# Reshaping a nanobody against a Trebonia aldolase/citrate lyase family protein

The starting design is a nanobody modelled on an aldolase/citrate lyase family protein from Trebonia sp. All structures and binding outcomes here are computed, not measured.

Target: MDSEYRPRRTCMSVPASSERFLAKARELAADEVMLDLEDSVAPAAKDTARDLAVGALKAGGWDGRLVAVRINGASTPWAYKDVIAVVEGAPGAVDSLVLPKVTSPSAVSWLDLLLGQAEQVAGLPPGA

Starting nanobody: QVKLEESGGGSVQAGGSLRLSCAASGHLRYIYKMGWFRQVPGKEREGVARINNVTGSTWYADSVRDRFTISQDNAKNTVYLQMNSLKLEDTAIYYCTLWYLTVTTGPSPYEVWGQGTQVTVSS

This is the structural model for those sequences.
């Protein structure tokens, strides 16, 4: 079916805790870039990496490529903040939120609901 | 499910203009991008233009920059591709696409493709 066509894509991952790698990510030849908040980021840097990722997304320079963000696992205290910050802070800049280490379908369902709520907020005009 | 319906394709002489439309229907998210790819039969699809529905930010392939304009009517969930100064090499099937944000287990985004509309440019 035509709606199920999926072009071949390459993806390169960069740690969001590094401003240098975030800057270089804009120059990569890959079809998709993944900004990583998870395994490549130490626990002490999780909050900082989130802020840097949002800043890099807001700065632009990604429009020719697809952009993913790998968030922290659903059982961590960072996951919900990752979703809210990315969606509300850089609306429309990200094409997928990658959830690592899925152990339960309910975690995916819960975060998808949170995503929908954050999208509602981000899609409203200022002051609404 | 989201469905895309393209229209506006056809035949035109080189130097002419066409306007493509793509209407999105179904369970739309609040934030999405819409755009156009094109394909010459036997070759891979190539990106033409994209627009972010929230910010209005646009992107164009170098081969169409300054000749094509993507725009949107959010009240109708519709995007348009105004194609001016058409060249023979613009002949292709034009596909509307839509991407929206979901929670996934892999890096591939969720995307929807239309059925395509033929654009033919003749000398």
């Amino acid at each position: 079916m035509d709606s199920e066509y999926r072009p071949r894509r390459t993806c390169m991952s960069v740690p969001a805790s590094s401003e240098r790698f975030l800057a270089k990510a804009r120059e990569l030849a890959a079809d998709e870039v993944m900004l990583d908040l998870e395994d490549s980021v130490a626990p002490a840097a999780k909050d900082t990496a989130r802020d840097l990722a949002v800043g890099a997304l807001k700065a632009g320079g990604w429009d020719g490529r697809l952009v993913a963000v790998r968030i922290n696992g659903a059982s961590t205290p960072w996951a919900y903040k990752d979703v809210i910050a990315v969606v509300e802070g850089a609306p429309g800049a990200v094409d997928s939120l990658v959830l690592p280490k899925v152990t339960s379908p309910s975690a995916v369902s819960w975060l998808d609901l949170l995503l929908g709520q954050a999208e509602q907020v981000a899609g409203l005009p200022p002051g609404a | 499910q989201v469905k895309l319906e393209e229209s506006g394709g056809g035949s035109v002489q080189a130097g002419g203009s066409l306007r493509l439309s793509c209407a999105a229907s179904g369970h739309l998210r609040y934030i999405y991008k819409m755009g156009w790819f094109r394909q010459v039969p036997g070759k891979e699809r190539e990106g033409v233009a994209r627009i972010n529905n929230v910010t209005g930010s646009t992107w164009y392939a170098d081969s169409v920059r300054d000749r094509f304009t993507i725009s949107q009517d959010n009240a109708k969930n519709t995007v348009y591709l105004q194609m001016n100064s058409l060249k023979l090499e613009d002949t292709a099937i034009y596909y509307c696409t839509l991407w929206y944000l979901t929670v996934t287990t892999g890096p591939s985004p969720y995307e929807v493709w239309g059925q395509g509309t033929q654009v033919t440019v003749s000398s």

Numbering runs sequentially along each chain, not by an antibody scheme, and residues belong to the binder unless marked as the target's.

CDR3 lies along a target strand: T102 and T104 pair with its backbone at target L97 and L99, while L101 and V103 rest against leucines. In CDR1, R29 forms salt bridges with target D112 and E119, and K33 with target D95. CDR2 meets the loops around target G64 and G92. This design is the reference until a mutant scores above it.

## 1. Positions 30, 108 and 111

Problem: What follows from Y to S at position 30, S to E at 108 and E to L at 111?

Solution: Predicted binding is about unchanged, so the reference stays. S30 exchanges packing against target E119 and Q120 for a hydrogen bond to the target P125 backbone. L111 loses the salt bridge to target R9, though new contacts from Y32 may compensate.

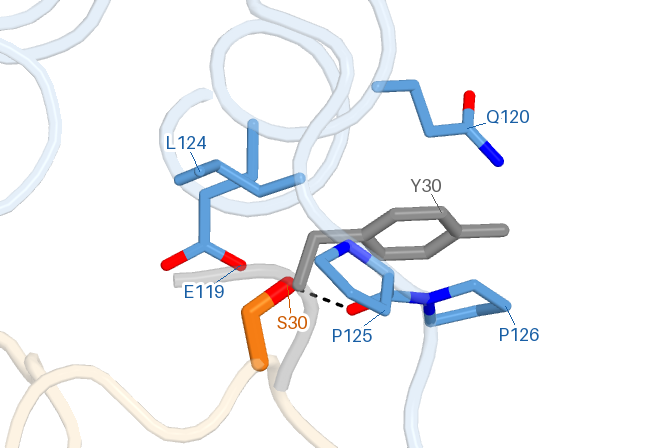
Y to S at position 30 near target E119, Q120 and P125, with the old side chain gray, the new orange and target residues blue. Throughout, dashed lines are the polar contacts of just the one model drawn; only those that persist from model to model count as bonds in the text.

## 2. Positions 31 and 59

Problem: How do I to T at position 31 and W to R at 59 fare?

Solution: They are expected to enhance affinity, and both enter the reference. T31 replaces nonpolar packing with a hydrogen bond to target E119. Where tryptophan lay against target D63 and G64, R59 adds a salt bridge to target D31, as does R50 in the shifted pose. Polar partners plausibly suit these acidic sites, despite nearby target R65.

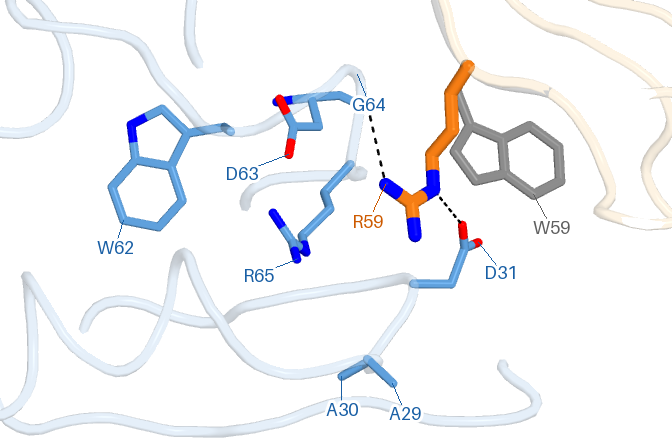
W to R at position 59 near target D31, D63 and R65, with the old binder overlaid on the new pose.

## 3. Positions 50, 101 and 104

Problem: What comes of R to M at position 50, L to V at 101 and T to W at 104?

Solution: A large predicted loss, with no reliable pose to inspect. Methionine cannot keep R50's salt bridge to target D31, valine shortens a well-packed leucine, and tryptophan may crowd the paired strands. Any could be responsible.

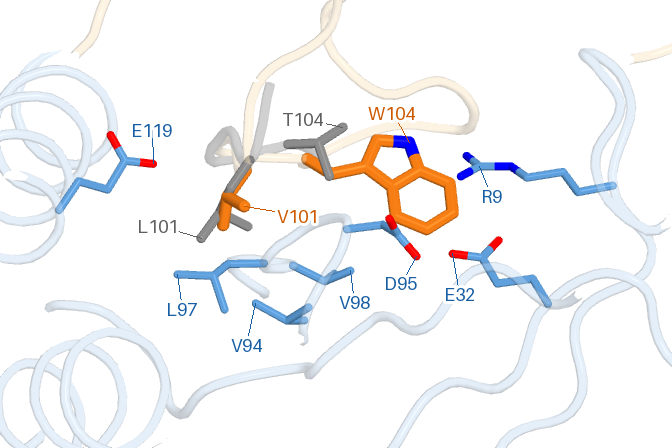
L to V at position 101 and T to W at 104, near target V94, L97 and V98.

## 4. Positions 33 and 105

Problem: What do K to R at position 33 and T to V at 105 do?

Solution: Predicted binding is weaker. R33 keeps lysine's bonds to target V94 and D95, and V105 still touches target V102. The cost may be indirect, since the pose shifts and L101 loses its packing against target L97.

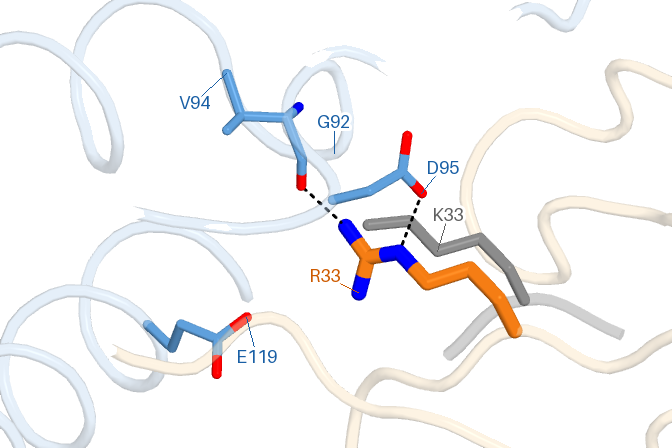
K to R at position 33, near target V94 and D95.

## 5. Positions 105 and 111

Problem: How does a mutant with T to L at position 105 and E to L at 111 compare?

Solution: It scores above the reference and replaces it. L105 offers target V102 a larger nonpolar partner, while L111 only grazes target D2, replacing a glutamate that now lacks a steady contact. The pose shifts, bringing V103 against target D112 and R45 against target Y5. Neither substitution can be credited alone.

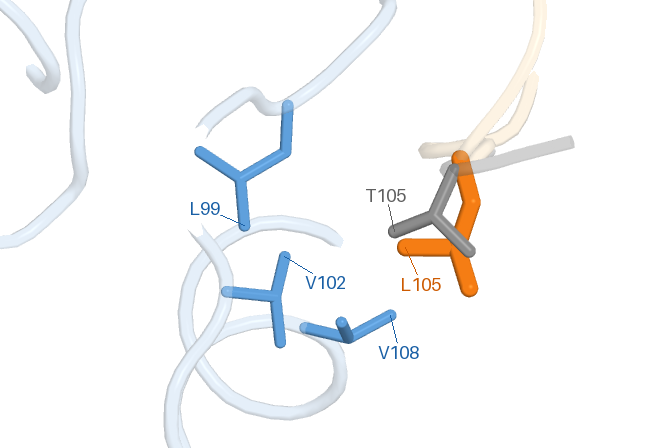
T to L at position 105, near target L99, V102 and V108.

## 6. Positions 30 and 106

Problem: What happens with Y to S at position 30 and G to E at 106?

Solution: Predicted binding is much weaker. S30 gives up tyrosine's contact with target Q120, and E106, like glycine, only brushes target S96 and V98. Losing glycine's flexibility may drive the accompanying shift, which separates R50 from target D31, G64 and L66.

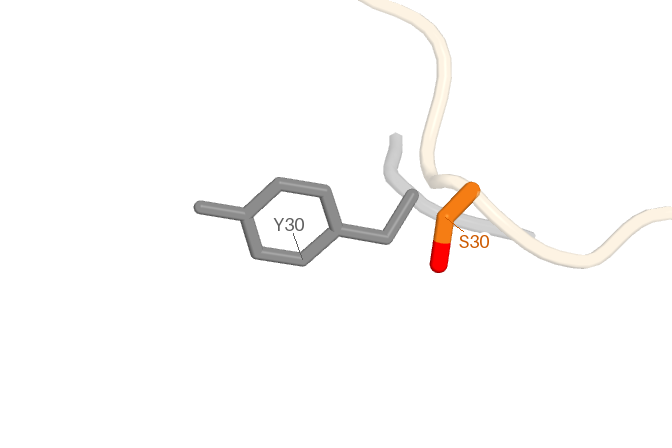
Y to S at position 30, with the old binder overlaid on the new pose and no target residue close enough to draw.

## 7. Positions 53 and 108

Problem: What is the effect of N to T at position 53 and S to T at 108?

Solution: The pair is predicted to destabilize the complex greatly. Position 53 has no steady contact either way. T108 loses serine's hydrogen bond to target E32, and in the shifted pose R50 releases target D31 and G64.

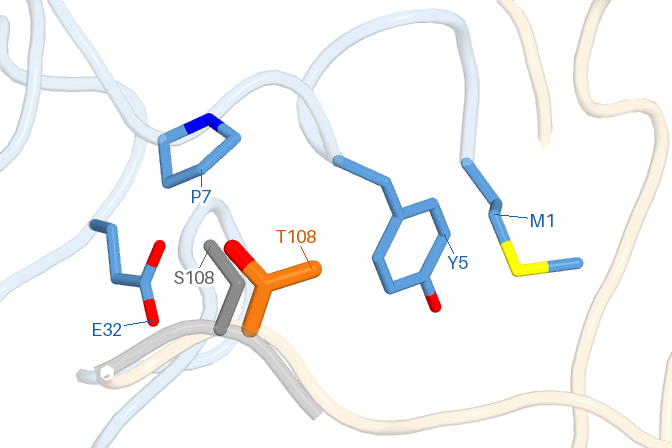
S to T at position 108, near target Y5, P7 and E32.

## 8. Positions 30 and 108

Problem: What if Y to S at position 30 accompanies S to T at 108?

Solution: This mutant scores below the reference. T108 keeps the hydrogen bond to target E32 and adds another through its backbone. However, S30 leaves target Q120, and as the pose moves, R59 loses target D63 and L101 loses target L97.

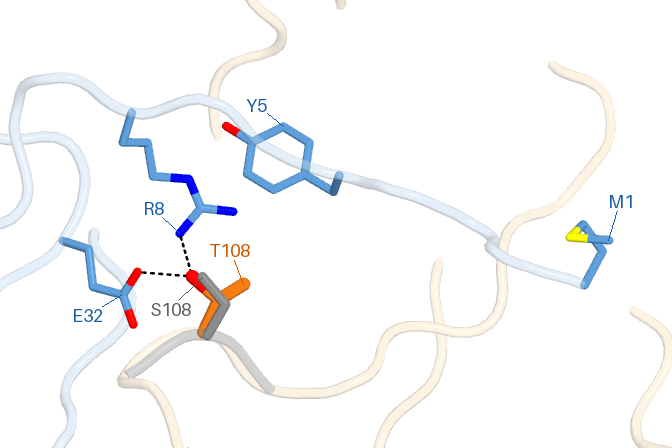
S to T at position 108, near target Y5, R8 and E32.

## 9. Positions 103 and 108

Problem: How do V to M at position 103 and S to D at 108 affect the complex?

Solution: They are expected to reduce affinity sharply. M103 reaches target I71 and V83 but gives up target L99, V108 and a backbone hydrogen bond to target D112. D108 puts a negative charge beside target E32, probably turning a hydrogen bond into repulsion.

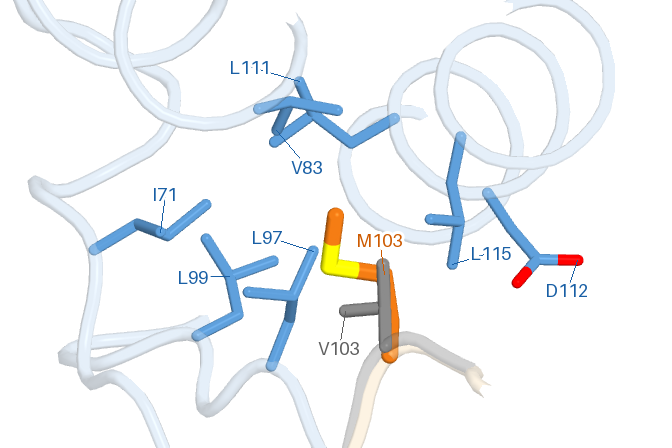
V to M at position 103, near target I71, V83 and L111.

## 10. Positions 30, 101 and 107

Problem: What results from Y to F at position 30, L to V at 101 and P to V at 107?

Solution: The predicted loss is large. F30 still meets target Q120, but the shorter V101 no longer reaches target V94 and D95. V107 keeps target C11 while losing proline's backbone hydrogen bond to target S96. The pose shifts, and R50 trades target D31 for D95.

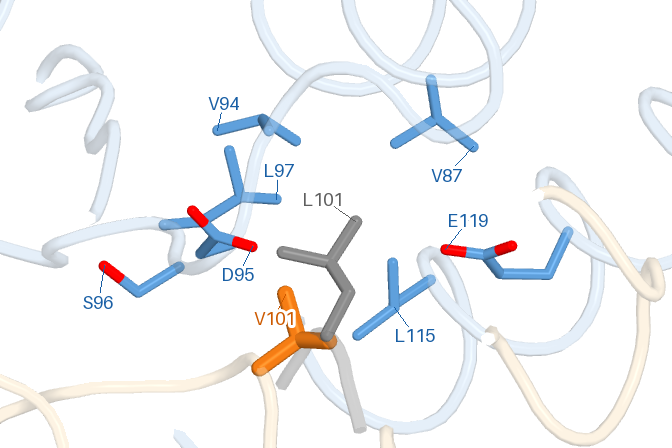
L to V at position 101, near target V94, L97 and L115.

## 11. Positions 100 and 102

Problem: Where do Y to I at position 100 and T to A at 102 leave the design?

Solution: It scores far below the reference. Local contacts do not explain this: position 100 still grazes target D95, and A102 still pairs with target L97. Both R50 and R59 lose their salt bridges to target D31, suggesting an indirect effect.

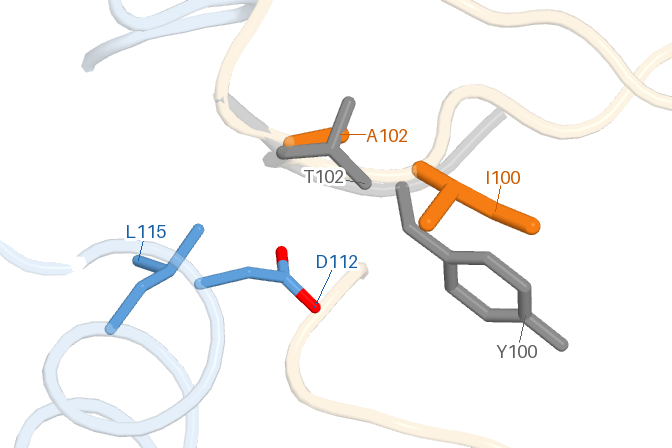
Y to I at position 100 and T to A at 102, with target D112 and L115.

## 12. Positions 30, 53 and 108

Problem: What happens when Y to S at position 30, N to T at 53 and S to T at 108 are combined?

Solution: There is a predicted gain, and all three enter the reference. T108 holds target E32 through two hydrogen bonds where serine makes one. S30 leaves target Q120, and position 53 remains without a steady partner. Mutant 8 has the same two bonds yet scores lower, so these contacts do not explain the gain, which seems to depend on the combination.

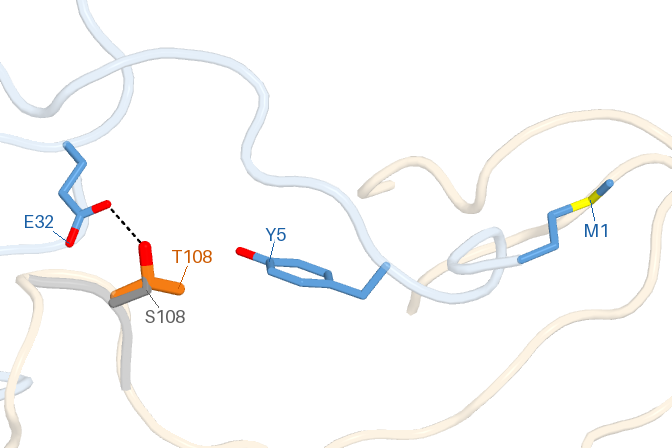
S to T at position 108, near target M1, Y5 and E32.

## 13. Positions 50, 102 and 104

Problem: How do R to W at position 50, T to R at 102 and T to H at 104 fare?

Solution: Predicted binding is far weaker. W50 loses the salt bridge to target D31. H104 preserves strand pairing, but R102 abandons it for salt bridges with target D112 and E119. In the shifted pose R29 and T31 lose target E119, so the new bridges may simply displace existing bonds.

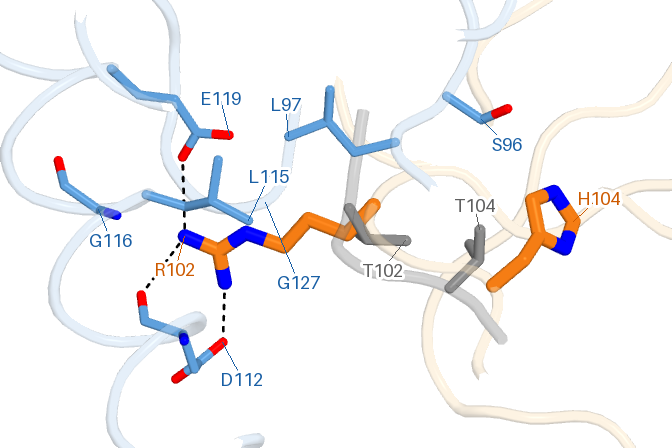
T to R at position 102 and T to H at 104, near target L97, D112 and E119.

## 14. Positions 100, 104 and 109

Problem: What do Y to F at position 100, T to V at 104 and P to R at 109 do?

Solution: They are predicted to destabilize the complex severely. F100 and V104 retain the old contacts, but R109 loses proline's packing against target D95, and V103 slips from target V108. Losing proline's rigidity or the two hydroxyls may unsettle CDR3.

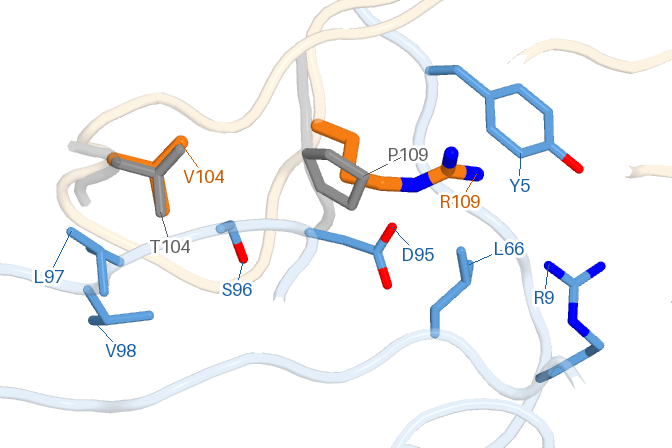
T to V at position 104 and P to R at 109, near target L66, D95 and V98.

## 15. Positions 103 and 107

Problem: What follows from V to Y at position 103 and P to S at 107?

Solution: A large predicted loss. Y103 leaves the helix carrying target V108, L111 and D112 and pairs with the target strand instead, perhaps because its ring cannot fit valine's site. S107 loses target C11 and S96, and as the pose shifts, R29 and T31 release target E119.

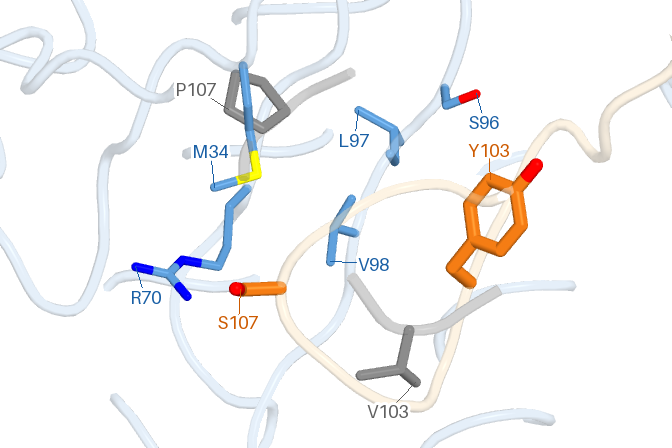
V to Y at position 103 and P to S at 107 near target M34, S96 and L97, with the old binder overlaid on the new pose.

## What this target wants

Mutant 12 is the best design, with far stronger predicted binding than the start. It carries S30, T31, T53, R59, L105, T108 and L111.

Final nanobody: QVKLEESGGGSVQAGGSLRLSCAASGHLRSTYKMGWFRQVPGKEREGVARINTVTGSTRYADSVRDRFTISQDNAKNTVYLQMNSLKLEDTAIYYCTLWYLTVTLGPTPYLVWGQGTQVTVSS

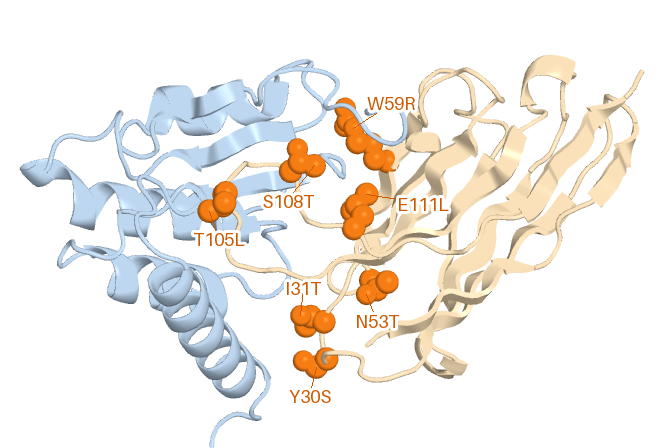
The final complex, with the target pale blue, the binder pale orange and side chains that differ from the start as orange spheres.

The predictions favor a CDR3 that pairs with target L97 and L99 through T102 and T104, flanked by aliphatic side chains: leucine at 101, valine at 103 and leucine at 105. They also favor keeping Y100, G106, P107 and P109, possibly for loop shape, and a small hydroxyl side chain at 108 facing target E32.

Around this core, the target's acids call for positive or hydrogen-bonding partners: R29 and T31 for target E119, K33 for target D95, and R50 and R59 for target D31.

The predictions disfavor replacing R50, shortening L101, adding bulk at 102 to 104, or replacing either proline. Every mutant combines substitutions, so these preferences are inferences, and substitutions that score poorly in pairs can still score well together.